# Substitutions in a nanobody against a DUF1636 protein

The target, a DUF1636 domain-containing protein from Alphaproteobacteria: MATTLHVCTTCRGTAAAPLAEEAGPRPGELLAHALSALPVPEGVTVVPVECLSACTQGCAVALSGPGKWSYVYGRLDPRDADTILTGAAQFEAAEKGLIPWRERPEIFRKQCLARIPPQIVPSQE

The starting nanobody: QLQLVESGGGLVQAGGSMRLSCAASRNSRYYVHGWHRQAPGKQRELVAKITIFRTDYADSVKGRFTISRDNTKNTVYLQMNSLKVEDTAVYYCAALDVRTLREYWGQGTQVTVSS

Predicted starting complex, target first:
Amino acid sequence: MATTLHVCTTCRGTAAAPLAEEAGPRPGELLAHALSALPVPEGVTVVPVECLSACTQGCAVALSGPGKWSYVYGRLDPRDADTILTGAAQFEAAEKGLIPWRERPEIFRKQCLARIPPQIVPSQE
Amino acid sequence: QLQLVESGGGLVQAGGSMRLSCAASRNSRYYVHGWHRQAPGKQRELVAKITIFRTDYADSVKGRFTISRDNTKNTVYLQMNSLKVEDTAVYYCAALDVRTLREYWGQGTQVTVSS
């Protein structure tokens, strides 16, 4: 089983911050950098993408995996990177990606923008 | 407590080349590095940045300047070619810790381009 954590690299975040100088790195780039530089949980792959169409919702990521629900989270900040990876490990370990509510990181409870049912995979011979 | 020390600045004729170095006192895998400059009477501006994904440049230096890093030496470089009088400025090395968003700055090195 493999979990994919897509991270939007173009998001400006919800704060102008010192990170948002005109030519400086965007908050989404910084979040992607932090997620990639930190120890990534087994079974989780961090995949930068240019846009998740949620840029007005702050920094955004998406969790998905075979046979699992998919989740899009917003209003994230580069400093959330450790917590996001903790949640990604929980997602990887959870059947169908359904982390028990009480075990979810606060940002996964309060900042979910959307959840998508598992993709229907036809039986193959 | 990340310490950044710039070197390599000085006087150069227009059209010439120069390489700046930025020595960092510790491992920089968590840092986004950049070079900024401040000309007399102007605001400091970003010249170039390097992340684990890519390099980016200010429009005024694209095609002439190249940022690079050597992780074994904890050093970031700025190669400056086809220098113009307008490139005269104090050049600052900067680092941003992606875990905390804390910024670190060097003391600067003067680059003077004579015609």
């Amino acid at each position: 089983m493999a979990t994919t954590l897509h991270v939007c690299t173009t998001c400006r975040g919800t704060a102008a911050a010192p990170l948002a100088e005109e030519a400086g790195p965007r908050p989404g780039e910084l979040l992607a950098h932090a997620l990639s530089a930190l120890p990534v949980p087994e079974g989780v792959t961090v995949v930068p993408v240019e846009c998740l169409s949620a840029c007005t919702q702050g920094c955004a990521v998406a969790l998905s995996g075979p046979g699992k629900w998919s989740y899009v989270y917003g209003r994230l900040d580069p400093r959330d990177a450790d917590t996001i990876l903790t949640g990604a490990a929980q997602f990887e370990a959870a059947e169908k990606g359904l982390i028990p509510w009480r075990e979810r990181p606060e940002i996964f409870r309060k900042q979910c923008l959307a959840r998508i049912p598992p993709q229907i995979v036809p039986s193959q011979e | 407590q990340l310490q950044l020390v710039e070197s390599g600045g000085g006087l150069v004729q227009a059209g010439g080349s120069m390489r700046l170095s930025c020595a960092a006192s510790r491992n920089s895998r968590y840092y986004v590095h950049g070079w900024h400059r401040q000309a007399p009477g102007k605001q400091r501006e970003l010249v170039a940045k390097i992340t684990i994904f890519r390099t980016d440049y200010a429009d005024s230096v694209k095609g002439r300047f190249t940022i690079s890093r050597d992780n074994t030496k904890n050093t970031v470089y700025l190669q400056m070619n086809s220098l113009k009088v307008e490139d005269t400025a104090v050049y600052y090395c900067a680092a941003l810790d992606v875990r905390t968003l804390r910024e670190y700055w060097g003391q600067g090195t003067q680059v003077t381009v004579s015609s």

The site centres on a target helix carrying acidic E29, H33 and the nonpolar L30, A32, A34, A37 and L38. Nearby lie a loop around target P25, a strand bearing P48, and the helical residues P78 and R79.

All structures and binding effects here are a prediction model's best guesses, not measurements. Each round makes substitutions in the baseline, the best binder design so far, and only improvements carry forward.

## Round 1: S28I

Binder S28, in CDR1, makes no lasting target contact. Does isoleucine help?

Prediction: Binding is about as likely as before, by the model. I28 also stays clear of the target, which probably explains the indifference.

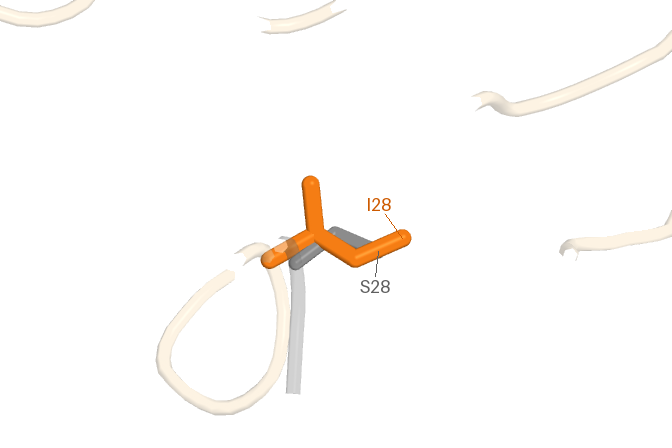
S28I, with the old side chain gray and the new orange; target residues, blue in close-ups, are too distant to appear. These views use one predicted model apiece and draw its polar contacts as dashes; a bond that most other predictions lack is treated as absent in the text.

## Round 2: Y30L, V98I, T100P

Binder Y30 rests against target A37 and L38, V98 meets target H33 and A34, and T100 grazes target R79. What if all three change?

Prediction: The model finds binding less likely and cannot place the nanobody reliably. Isoleucine might crowd the helix, or proline might distort CDR3.

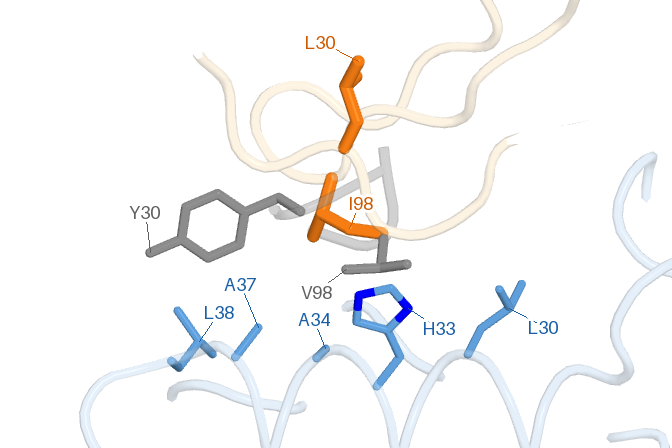
V98I and Y30L, overlaid on the baseline pose near target L30, H33, A34, A37 and L38.

## Round 3: R99Q

In CDR3, R99 only brushes target R79. Can neutral glutamine stand in?

Prediction: This variant is less likely to bind, by the model. Its pose is uncertain, and that faint contact does not explain the loss.

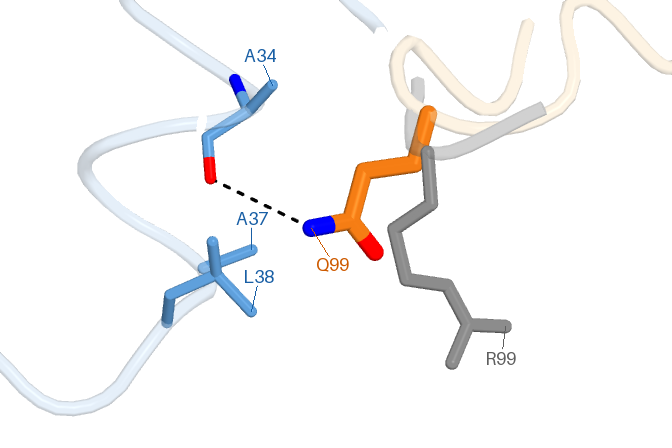
R99Q beside target A34, A37 and L38.

## Round 4: V98E

Binder V98 lies against target H33 and A34. How does glutamate fare there?

Prediction: Modelled binding becomes less likely, with no dependable pose. Burying a charge against this largely nonpolar surface is probably costly.

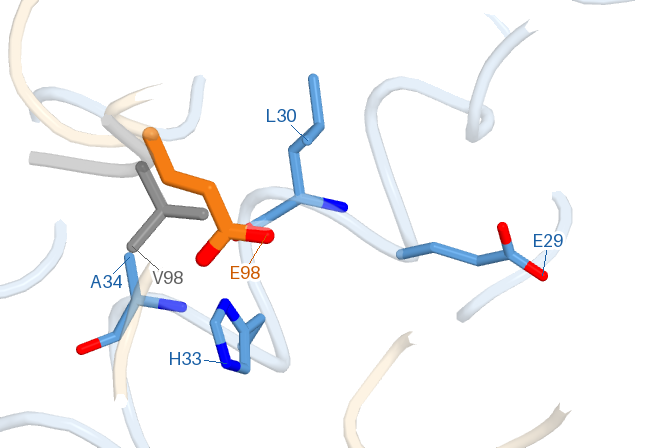
V98E with target E29, L30, H33 and A34.

## Round 5: R29F, F53L, R54H

Binder R29 hydrogen-bonds to target H33 and A37. In CDR2, F53 covers target A32, H33 and P48, while R54 forms a salt bridge with target E29. What does replacing them do?

Prediction: By the model, binding is less likely. No clear pose emerges; losing the broad ring at 53 or the charge at 54 could contribute.

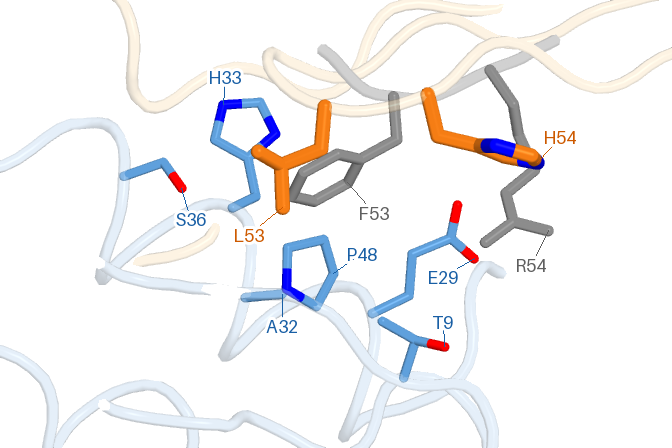
F53L and R54H near target E29, A32, H33 and P48.

## Round 6: S28I, Y30L

Binder S28 sits off the interface, while Y30 touches target A37 and L38. Do two aliphatic side chains suit CDR1?

Prediction: The design is more likely to bind, by the model, and becomes the baseline. Binder L30 keeps tyrosine's partners, T51 gains a hydrogen bond to target E29, and R99 pairs with target D82. Since S28I alone changes little, leucine probably drives the gain, perhaps by fitting the nonpolar patch more neatly.

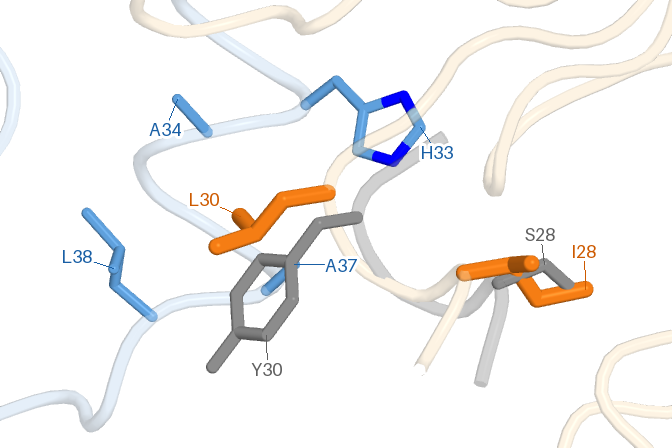
Y30L and S28I with target H33, A34, A37 and L38.

## Round 7: T51K, I52S

Binder T51 hydrogen-bonds to target E29, and I52 leans on target H33 and S36. What about lysine and serine?

Prediction: Binding is far less likely, by the model, which settles on no pose. Lysine may be too long despite its complementary charge, and serine offers less packing surface.

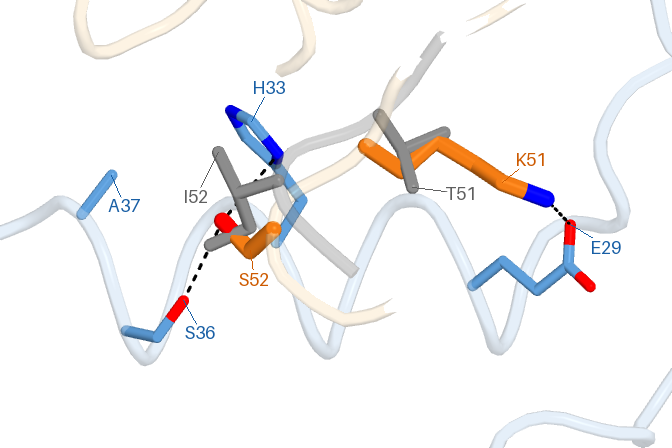
I52S and T51K near target E29, H33, S36 and A37.

## Round 8: R29T

Binder R29 hydrogen-bonds to target H33 through its backbone and to target A37 through its side chain. Will threonine do?

Prediction: The modelled chance of binding holds steady. T29 keeps the backbone bond, suggesting that the side-chain bond is dispensable. The baseline retains R29.

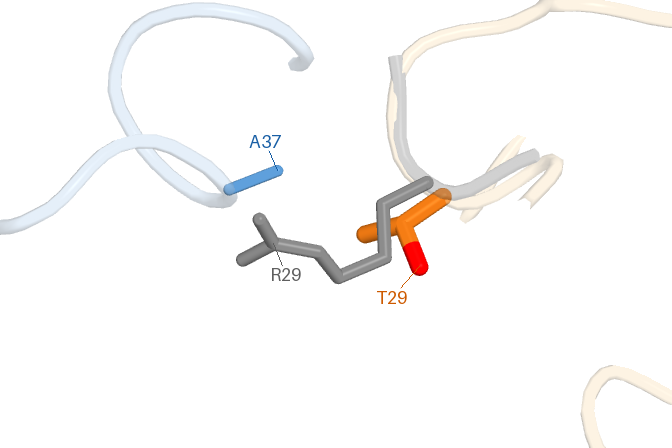
R29T beside target A37.

## Round 9: L101V

In CDR3, L101 sits against target P78. Does shortening it matter?

Prediction: The model rates binding about equally likely, so L101 stays. Valine reaches target L30, P78 and R79, apparently doing the same nonpolar job.

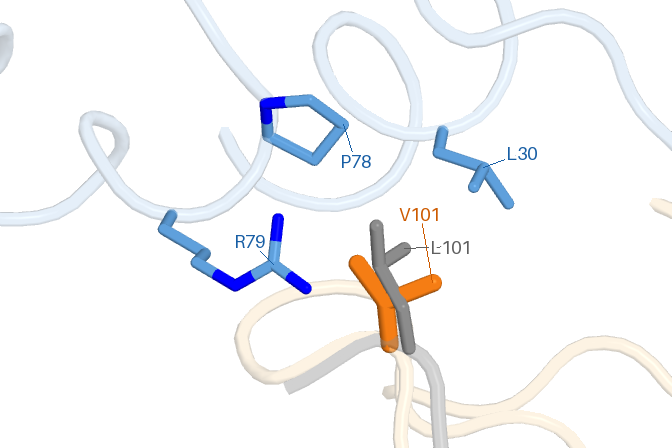
L101V with target L30, P78 and R79.

## Round 10: L30T, I52V, E103Y

Binder L30 contacts target A37 and L38, I52 meets target H33 and S36, and E103 skims target P18 and L19. How does this trio of substitutions fare?

Prediction: It leaves the nanobody less likely to bind, by the model. V52 still holds target H33, but T30 makes only glancing contact, Y103 has no stable partner, and binder T51 loses target E29. Thinner hydrophobic packing may contribute.

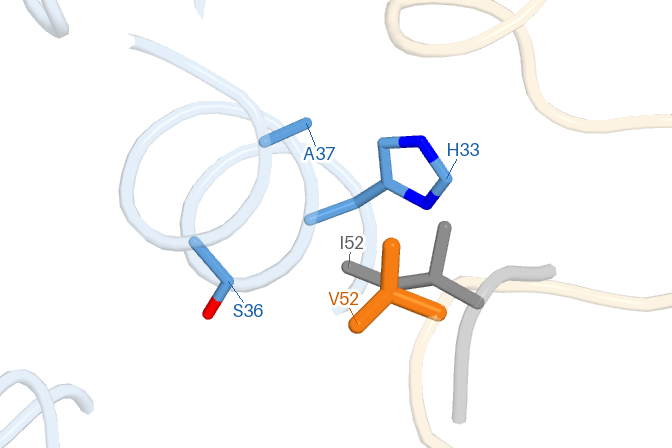
I52V near target H33, S36 and A37.

## Round 11: V32Q, T51K, F53I

Binder V32 touches target P25 and L30, T51 bonds to target E29, and F53 spans target A32, H33, S36 and P48. What follows from changing them together?

Prediction: The model judges binding far less likely and yields no trustworthy pose. T51K is a suspect, shared with round 7, but is never tested alone.

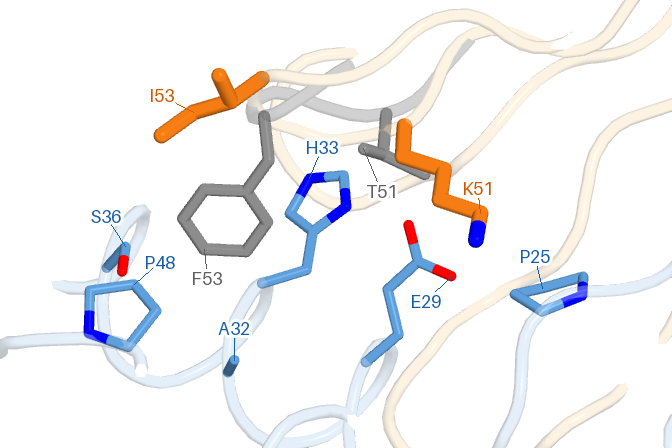
F53I and T51K, overlaid on the baseline pose near target E29, A32, H33, S36 and P48.

## Round 12: L101W

Binder L101 contacts target P78. Is a large aromatic ring useful here?

Prediction: Tryptophan makes binding less likely, by the model. It reaches target L30 and P78, but binder T51 loses target E29 and F53 loses target H33. Its bulk plausibly shifts the whole nanobody.

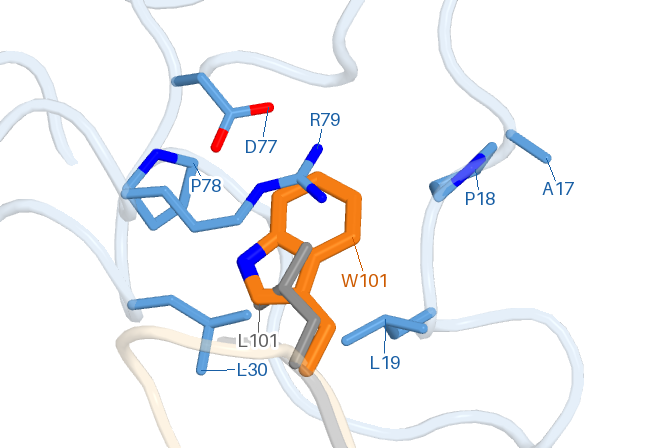
L101W among target P18, L19, L30, P78 and R79.

## Round 13: V32A

In CDR1, V32 presses against target P25 and L30. What does trimming it do?

Prediction: Binding becomes more likely, by the model, and V32A joins the baseline. Alanine hardly touches the target, while binder K49 trades its salt bridge with target E29 for contact with target A23, G24 and P25. The smaller residue may let that loop settle closer.

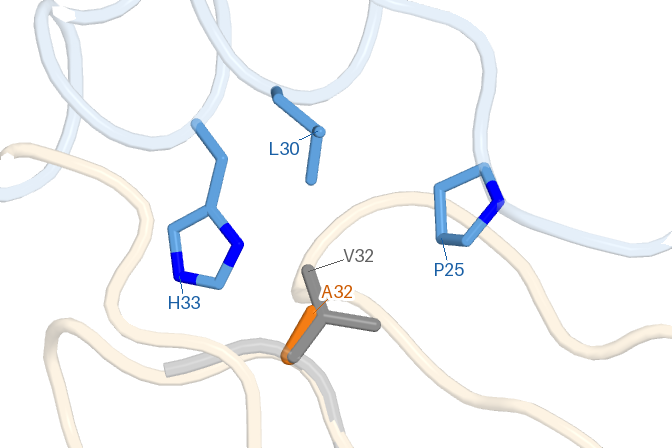
V32A with target P25, L30 and H33.

## Round 14: H33F, R99T, R102E

Binder H33 and R102 lack stable target contacts; R99 touches target L38 and pairs with target D82. What comes of a new CDR1 ring and a less positive CDR3?

Prediction: This design is more likely to bind, by the model, and all three substitutions carry forward. T99 keeps target L38 without the salt bridge, F33 and E102 remain unengaged, and binder T51 gains target H33. These contacts do not clearly explain the improvement.

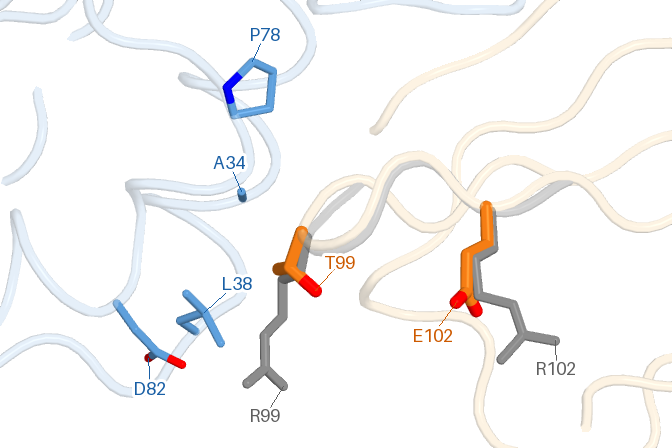
R99T and R102E with target A34, L38, P78 and D82.

## Round 15: Y31F, A32L, L101S

Binder Y31 and A32 lightly touch the target helix, while L101 rests on target P78 and R79. What if CDR1 grows more hydrophobic and CDR3 more polar?

Prediction: By the model, the result is far less likely to bind. F31 changes little, L32 meets target P25, and S101 loses both of leucine's partners. Lost packing at 101 and renewed bulk at 32 are both plausible causes.

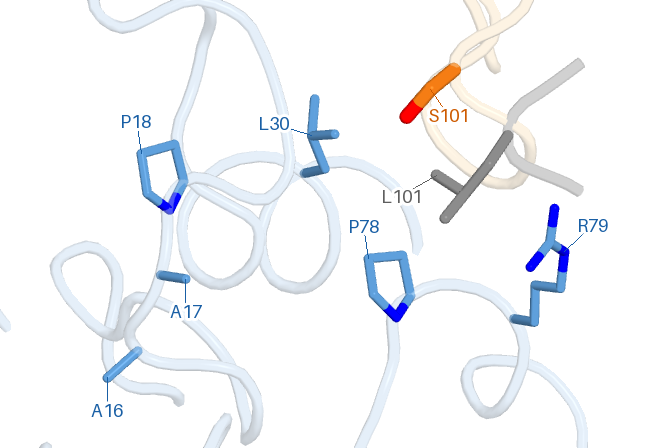
L101S near target P18, L30, P78 and R79.

## Round 16: R54G, T99E, T100A

Binder R54 lies against target E29, T99 meets target L38, and T100 brushes target R79. Do glycine, glutamate and alanine suit these spots?

Prediction: Modelled binding is far less likely, and the pose is unresolved. Removing a positive charge near target E29 could hurt, as could placing an acid beside target L38 and D82.

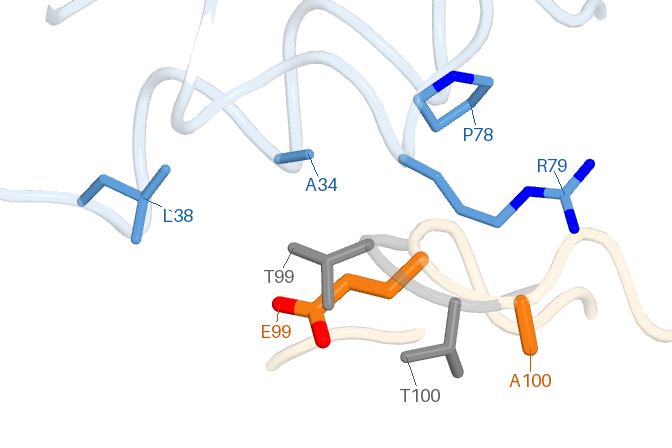
T99E and T100A with target A34, L38, P78 and R79.

## Round 17: L96F

In CDR3, L96 contacts target L30. How does phenylalanine compare?

Prediction: The variant is less likely to bind, by the model. The ring lies on target A23, G24 and P25 instead, and binder T51 loses target E29. It is probably too large for leucine's place.

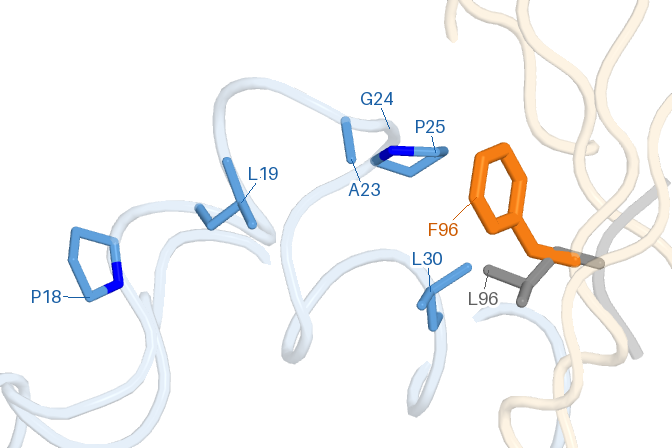
L96F among target L19, A23, G24, P25 and L30.

## Round 18: F53M, R54K, L96I

Binder F53 covers target A32, H33, S36 and P48, R54 touches target E29, and L96 meets target L30. Do chemically similar replacements matter?

Prediction: Binding is about as likely, by the model, and the baseline stands. M53 keeps target A32 and H33, I96 keeps target L30, and K54 grazes target E29. Preserving hydrophobicity and charge may be enough.

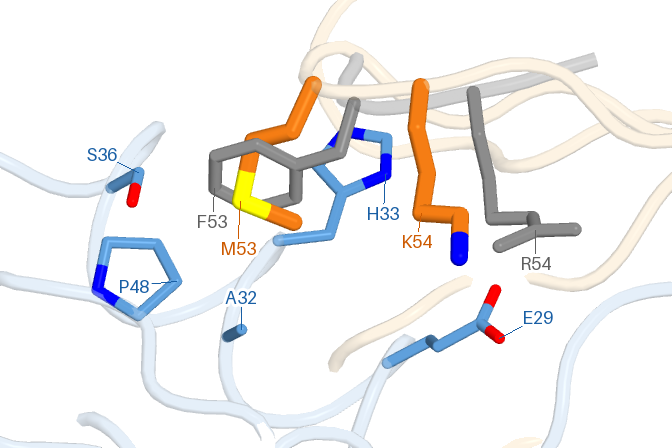
F53M and R54K near target E29, A32, H33, S36 and P48.

## Round 19: F33H, K49Y, T55P

Binder K49 lies along target G24 and P25, hydrogen-bonding to the glycine's backbone; binder F33 and T55 have no steady partners. What happens with histidine restored and CDR2 altered?

Prediction: The model finds this design more likely to bind, making it the baseline. Y49 covers target G24 and P25, binder H33 skims target L19, and P55 stays clear. Binder R54 regains its salt bridge to target E29, and E103 bonds to the target L19 backbone. A flat ring may suit the glycine-proline surface, though no substitution is isolated.

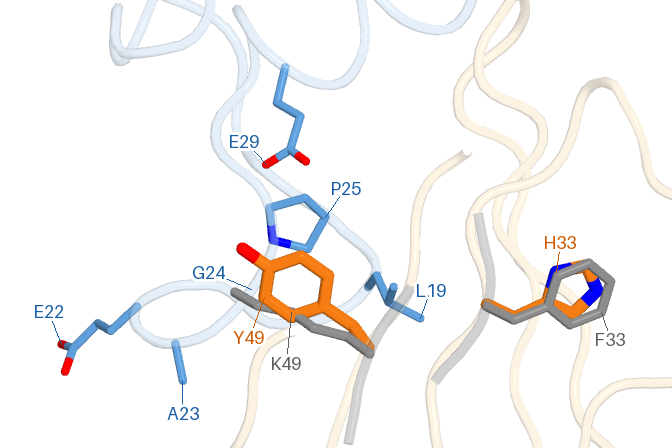
K49Y and F33H with target L19, A23, G24, P25 and E29.

## The final design

Round 19 gives the best design, far more likely to bind than the start, by the model. It carries S28I, Y30L, V32A, K49Y, T55P, R99T and R102E, and its interface is predicted with confidence.

Final sequence: QLQLVESGGGLVQAGGSMRLSCAASRNIRLYAHGWHRQAPGKQRELVAYITIFRPDYADSVKGRFTISRDNTKNTVYLQMNSLKVEDTAVYYCAALDVTTLEEYWGQGTQVTVSS

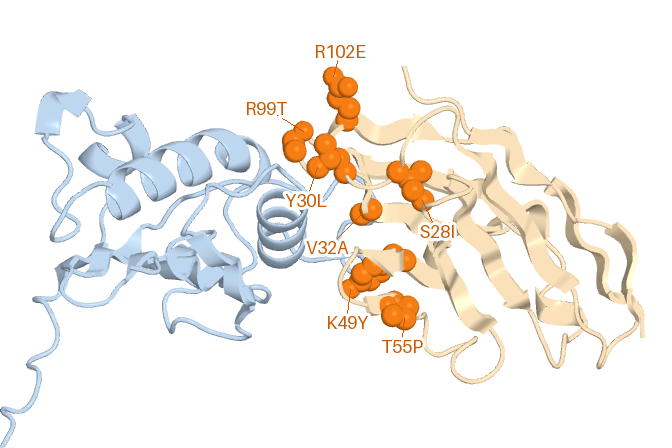
The final complex, target pale blue and binder pale orange, with side chains that differ from the start as orange spheres.

## What this target wants

The predictions favor nonpolar coverage of the target helix: binder L30 on target A37 and L38, binder I52 and F53 around target H33, and binder V98 on target H33 and A34. Medium aliphatic side chains suit binder positions 96 and 101, facing target L30 and P78 respectively.

Around that core, they favor a hydrogen-bonding threonine at binder 51 and a positive charge at 54, both serving target E29. The target loop pairs well with a small residue at binder 32 and, less certainly, tyrosine at 49.

The clearest things to avoid in the binder are glutamate at 98, glutamine at 99 and large aromatics at 96 or 101. Lysine at 51 and serine at 101 also look unfavorable in the predictions, though both appear only alongside other substitutions.